# Refining a nanobody against the putative RNase MJ0127

The starting design is a nanobody modelled against a largely helical face of MJ0127, a putative RNase from Methanocaldococcus jannaschii.

Target sequence: MPKKDVRAFLYDILENMKDIIDFTNDMTFDEFLKDKKTQKAVIRSLEVIGEAVKNLPEDFINKYPQVPWKGMARLRDKLIHHYFGINYEIIWDIVINKVPNDIKEIEEIIKDIEGEDENSI

Starting nanobody: EVQLVESGGGLVQPGRSLTLSCAASGFTISDYLMGWYRQAPGKQRELVAAIGSRNIIYADSVKGRFTISRDNAKNSIYLQMNSLRPEDTALYYCAAVGSWDVEFYWGQGTQVTVSS

In silico complex, binder last:
Amino acid sequence: MPKKDVRAFLYDILENMKDIIDFTNDMTFDEFLKDKKTQKAVIRSLEVIGEAVKNLPEDFINKYPQVPWKGMARLRDKLIHHYFGINYEIIWDIVINKVPNDIKEIEEIIKDIEGEDENSI
Amino acid sequence: EVQLVESGGGLVQPGRSLTLSCAASGFTISDYLMGWYRQAPGKQRELVAAIGSRNIIYADSVKGRFTISRDNAKNSIYLQMNSLRPEDTALYYCAAVGSWDVEFYWGQGTQVTVSS
Repeated sequence: MPKKDVRAFLYDILENMKDIIDFTNDMTFDEFLKDKKTQKAVIRSLEVIGEAVKNLPEDFINKYPQVPWKGMARLRDKLIHHYFGINYEIIWDIVINKVPNDIKEIEEIIKDIEGEDENSI
Repeated sequence: EVQLVESGGGLVQPGRSLTLSCAASGFTISDYLMGWYRQAPGKQRELVAAIGSRNIIYADSVKGRFTISRDNAKNSIYLQMNSLRPEDTALYYCAAVGSWDVEFYWGQGTQVTVSS
């Protein structure tokens, strides 16, 4: 898989994670539960993240197991099939407790990939 | 093997307190969303309280009366239930879900009955 293609998907993932943070900034869970517009925006961003992850090669995913790639893809599948067992406390946990760390991990992966390109010459 | 084992349920009078405990084994709770859910007869299972790495959530019906806590060293969570009411009567379940996962691990449940 060309590294340029992988980087494009990683930047899509990163942008959507940063959007989730922006959408929910200074919001409480009780406010999130009452805000259908923000709920739909967060869910759409999670769907885009999972779709982008599905385009990542398996060998790339295996190289960076510190990111829960498979969970991101599975969440997207649950969201688009309208399996109404998705609890908003799980969505909120992802927003508050997972996305900030995953942003940092993905930024470090991008730096690692860019360092490999310069050293491959 | 992943296990969640609840304890501390019982029969109590209205206005009294109980502490529920949940011991986890087979995984480390610090990275999980941990929670207490309850199910009364004829009703759907509902969230009571959840604790993530940086935040705590309570159902409106228990705010100010119940407190969830986590002890990572004992790999356990707790639910302190004060000012119990008859409507708190339910089977209480410990639950855990991992990062970006959507499937809960469930305990067997512990019964809480609040009656005169």

Numbering is sequential along each chain and follows no antibody scheme. In the nanobody's CDR3, W100 sits among target residues including M17, L46, M72, L75 and I94, and hydrogen bonds to target D102. Binder L33, V97 and F104 gather around target I90. In CDR2, S53, R54 and N55 hydrogen bond to target N97, while framework Y37 bonds to target E89.

Every structure here, and every gain, loss or tie, is computed rather than measured. Each trial is compared with the parent sequence, the best design so far.

## Trial 1: N55→Q + I57→G + S99→E + D101→I

Binder N55 touches target I96 and N97, I57 rests on target F29 and W92, S99 meets target K98, and D101 grazes target R74 and I90. Predicted binding is far weaker with these changes.

The pose shifts, and hydrogen bonds to target N97 and K98 disappear. G57 has little contact, and E99 lies near the like charge of target D102. Either could outweigh the packing that I101 gains.

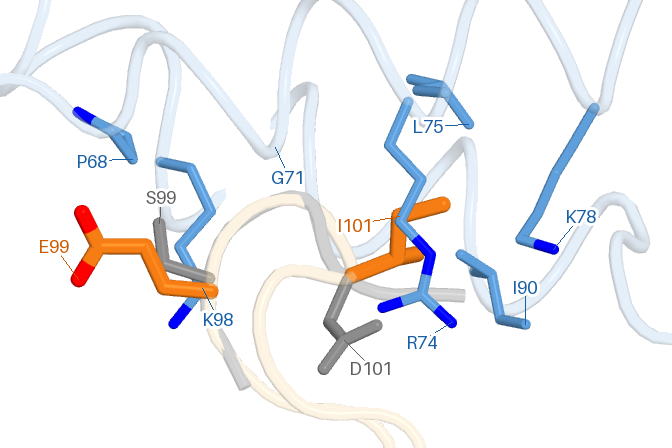
D101→I and S99→E near target P68, R74, K78 and K98, with old side chains gray, new ones orange and target residues blue. Throughout, dashed lines are the polar contacts of just the one model drawn; some don't hold up in repeat predictions, and the text doesn't count them.

## Trial 2: V97→N + S99→E + W100→F + V102→W

In the parent sequence, V97 touches target I90, S99 meets target K98, W100 fills its pocket, and V102 lies against target L75 and K78. The result is much weaker predicted binding.

No reliable pose emerges. Shrinking the pocket residue while enlarging a neighbor may spoil the fit, but no single change can be blamed.

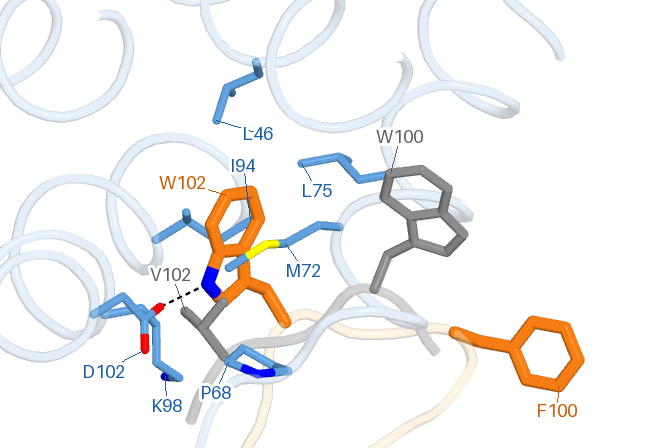
V102→W and W100→F near target L46, M72, L75 and D102, with the old binder overlaid on the new pose.

## Trial 3: D101→S

Binder D101 only brushes target R74 and I90. With serine, predicted binding is slightly weaker.

S101 also stays at the margin, and binder D31 loses its backbone hydrogen bond to target K98. Removing a negative charge near target R74 may cost a little attraction in this setting.

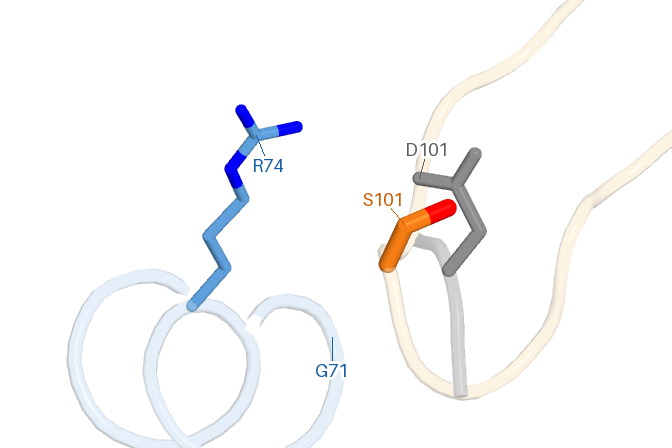
D101→S beside target G71 and R74.

## Trial 4: V102→Q

The binder's V102 rests against target L75 and K78. Glutamine makes predicted binding weaker.

Q102 keeps those partners, reaches target I90 and adds a backbone hydrogen bond to target K78, while W100 loses touch with target I49. These contacts do not readily explain the decline.

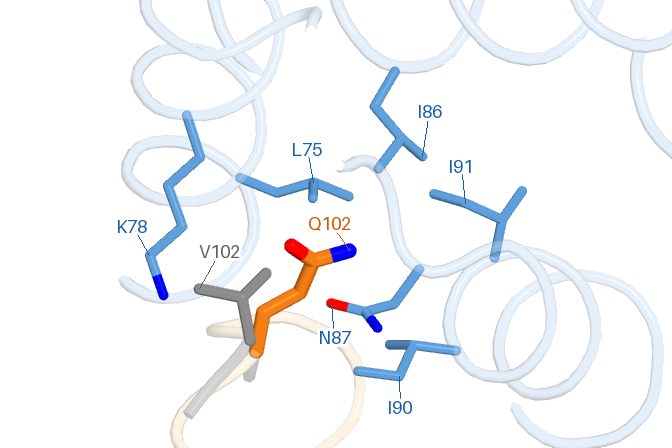
V102→Q among target L75, K78 and I90.

## Trial 5: D31→G + R54→K + D101→S + V102→Q

Binder D31 bonds through its backbone to target K98, and R54 hydrogen bonds to target I96 and N97. D101 is peripheral, and V102 contacts target L75 and K78. Predicted binding comes out slightly stronger, and this becomes the parent sequence.

G31 and K54 retain their backbone bonds, and Q102 adds one to target K78. Since both CDR3 changes are unfavorable alone, the gain presumably comes from the other changes or from the combination.

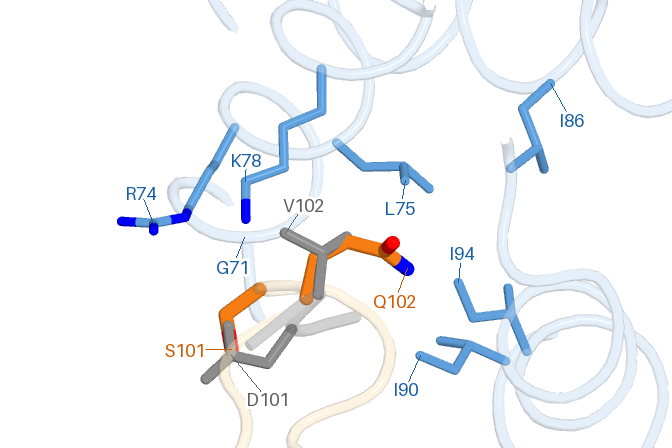
V102→Q and D101→S near target R74, L75 and K78.

## Trial 6: L33→R + S53→Y + S101→G

Binder L33 lies on target I90 and D93, S53 hydrogen bonds to target N97, and S101 skims target G71, R74 and K78. Together, the changes leave predicted binding far weaker.

The pose is too uncertain to read. A long, charged arginine may fit poorly beside target I90, though the other changes could also contribute.

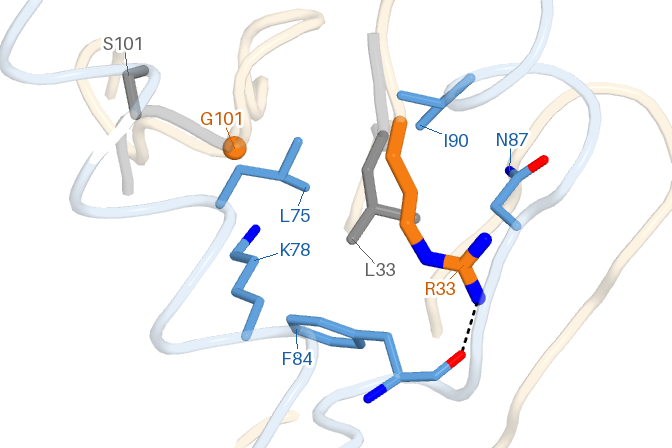
L33→R and S101→G near target K78, F84, N87 and I90, with the old binder superposed on the new pose.

## Trial 7: L33→F

Here only the leucine against target I90 and D93 changes. Predicted binding is much weaker.

The complex has no dependable pose. Hydrophobicity alone seems insufficient here, perhaps because a rigid ring cannot occupy leucine's space.

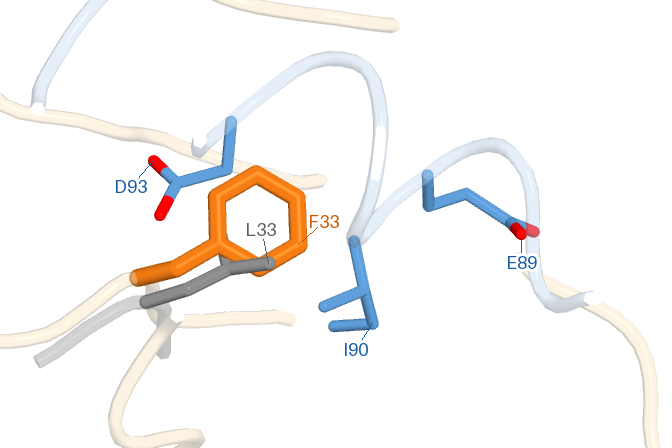
L33→F beside target E89, I90 and D93.

## Trial 8: S101→Q

Binder S101 makes only glancing contact with target G71, R74 and K78. Glutamine gives slightly stronger predicted binding and is carried forward.

Q101 lies against target K78 and I90, and its backbone hydrogen bonds to that lysine. Its longer reach may help, offset in part by the loss of binder S53's bond to target N97.

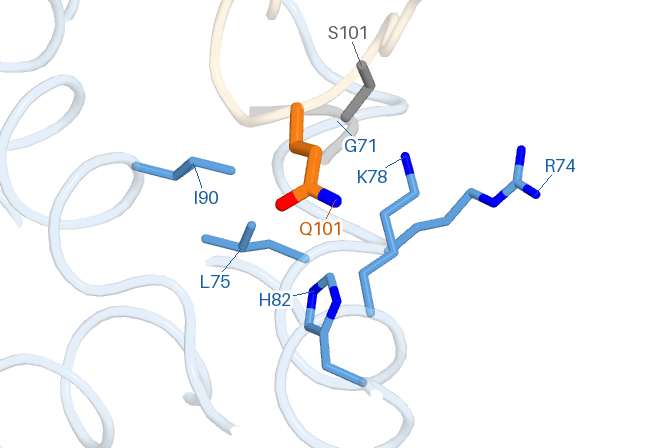
S101→Q near target R74, K78 and I90.

## Trial 9: S30→I + S53→D + Q101→S

Binder S30 has no lasting contact, S53 now grazes target N97, and Q101 touches target K78 and I90. Predicted binding is about the same, so the parent sequence stays.

I30 remains free, D53 forms a salt bridge with target K98, and the S101 backbone bonds to target R74. These gains may balance the lost glutamine packing.

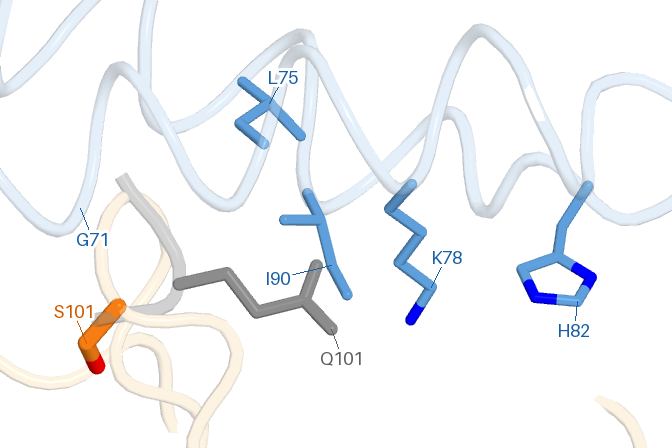
Q101→S near target L75, K78 and I90.

## Trial 10: S53→D

This trial isolates the change at binder S53, on the fringe of target N97. It leaves predicted binding essentially unchanged and is not kept.

D53 settles against target N97 without a salt bridge to target K98, suggesting that aspartate is tolerated but adds little alone.

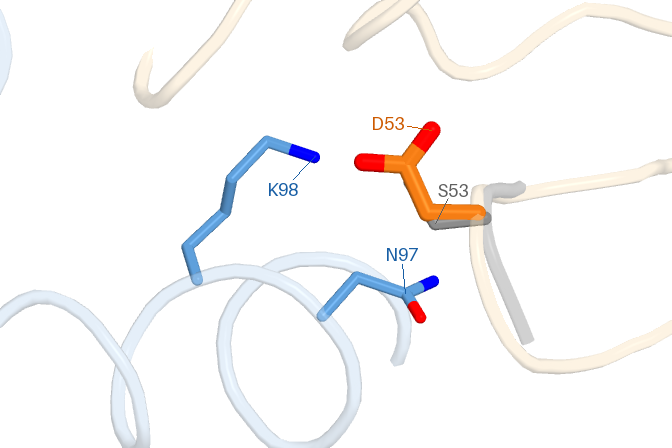
S53→D beside target N97 and K98.

## Trial 11: T28→S + S30→I + Q101→S

Binder T28 and S30 make no consistent contact, whereas Q101 rests on target K78 and I90. There is little difference in predicted binding, and the parent sequence stands.

S28 and I30 stay off the interface, and S101 makes only light contact. Restored hydrogen bonds from binder S53 to target N97 and binder S99 to target D93 may compensate.

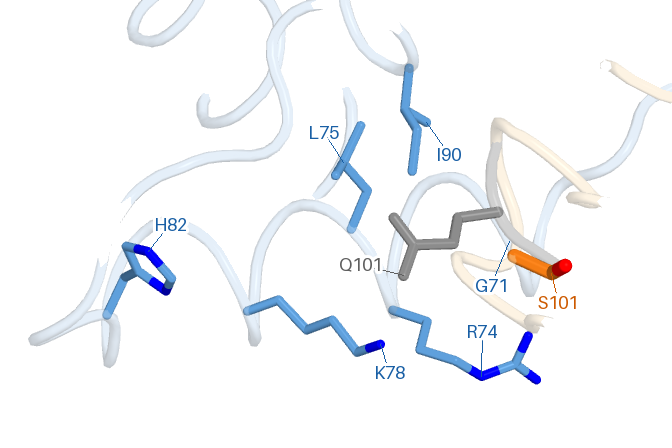
Q101→S with target G71, R74, K78 and I90.

## Trial 12: S53→D + G98→D + Q101→S

Binder S53 brushes target N97, G98 has no stable target partner, and Q101 contacts target K78 and I90. Predicted binding is stronger, making this the parent sequence.

D53 meets target N97, S101 is peripheral, and D98 has no steady contact. Binder S99 trades target P68 and K98 for D93 and I94, hydrogen bonding to the aspartate. Comparison with trial 9 hints that G98→D matters, perhaps by restricting the loop's flexibility, but it is not tested alone.

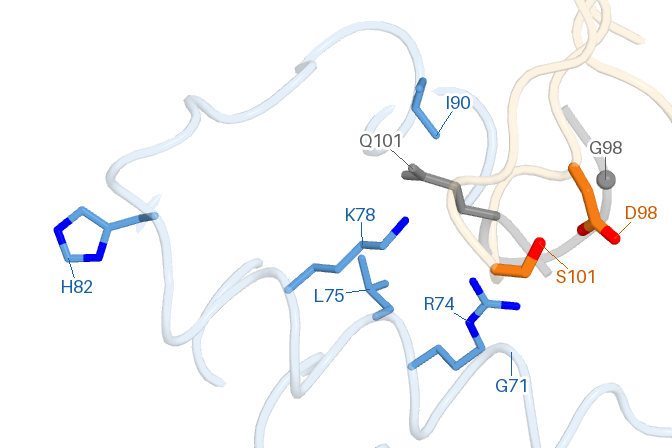
Q101→S and G98→D, shown with target R74, K78 and I90.

## Trial 13: S30→T + D53→E + S99→T

Binder S30 is off the interface, D53 touches target N97, and S99 sits against target D93 and I94. These changes yield far weaker predicted binding.

E53 and T99 keep the old partners, and T99 adds target I90. Binder W100 loses target M17, and binder I57 loses target E89. Threonine's extra methyl might nudge the neighboring tryptophan, but the contacts do not account for so large a drop.

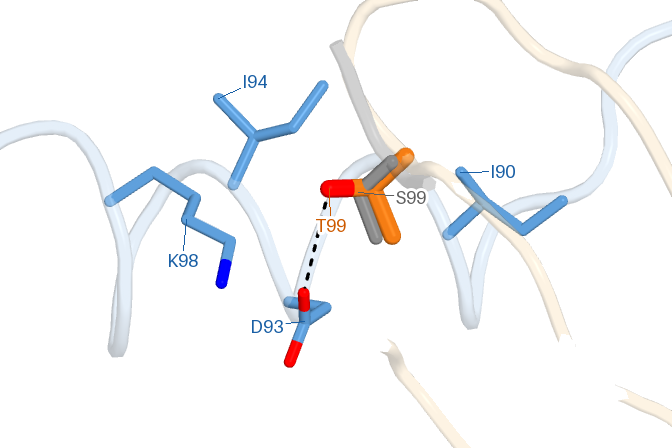
S99→T among target I90, D93, I94 and K98.

## Trial 14: L33→K

Binder L33 is nestled against target E89, I90 and D93. With lysine, predicted binding becomes much weaker.

K33 keeps these neighbors and even forms a salt bridge with target E89. The cost of stripping water from its charge may exceed what that bridge returns.

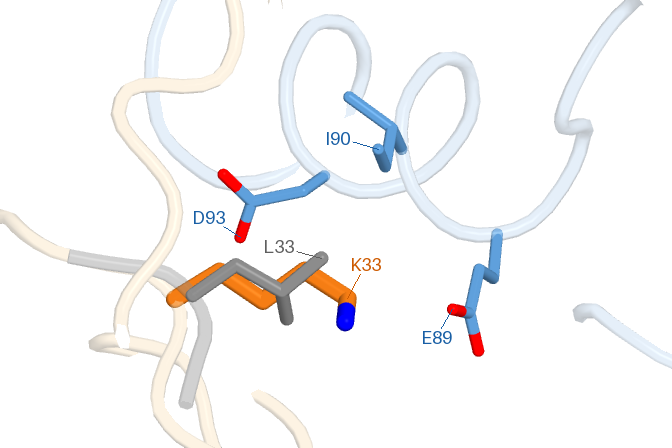
L33→K against target E89, I90 and D93.

## The final design and what the target wants

The best design comes from trial 12 and carries D31→G + S53→D + R54→K + G98→D + D101→S + V102→Q. Its predicted binding is far stronger than the starting design's, and its interface is modelled with confidence.

Final nanobody: EVQLVESGGGLVQPGRSLTLSCAASGFTISGYLMGWYRQAPGKQRELVAAIGDKNIIYADSVKGRFTISRDNAKNSIYLQMNSLRPEDTALYYCAAVDSWSQEFYWGQGTQVTVSS

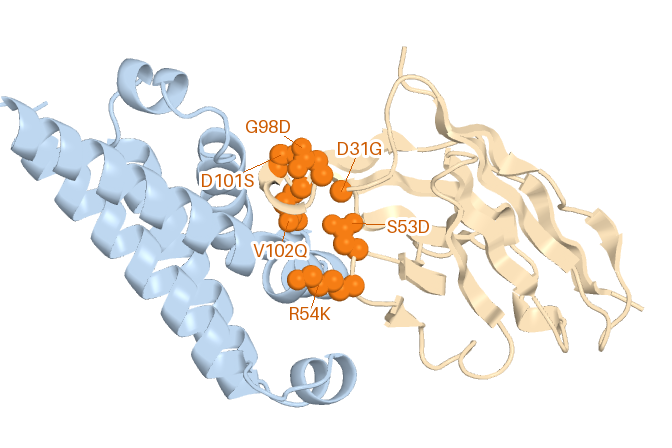
The whole final complex, with the target pale blue, the binder pale orange and side chains that differ from the start as orange spheres.

The predictions favor keeping a nonpolar core: binder W100 in the pocket lined by target M17, L46, M72 and L75, bonded to target D102, and binder L33, V97 and F104 around target I90. Leucine is preferred at 33, where phenylalanine and lysine each make predicted binding far weaker.

Around that core, the favored design uses polar contacts. Binder Y37 bonds to target E89, K54 and N55 to target N97, and the small S99 to target D93. The G31 and Q102 backbones bond to target K98 and K78, respectively, while binder K63 and E103 form salt bridges with target D30 and R74. Aspartate at 98 and glutamine at 102 are supported only in combination with other changes.

Binder positions 28, 30, 53 and 101 tolerate some variation. The predictions argue against an aromatic ring or positive charge at 33 and, less certainly because the changes come in groups, against enlarging S99, shrinking W100 or removing the I57 side chain.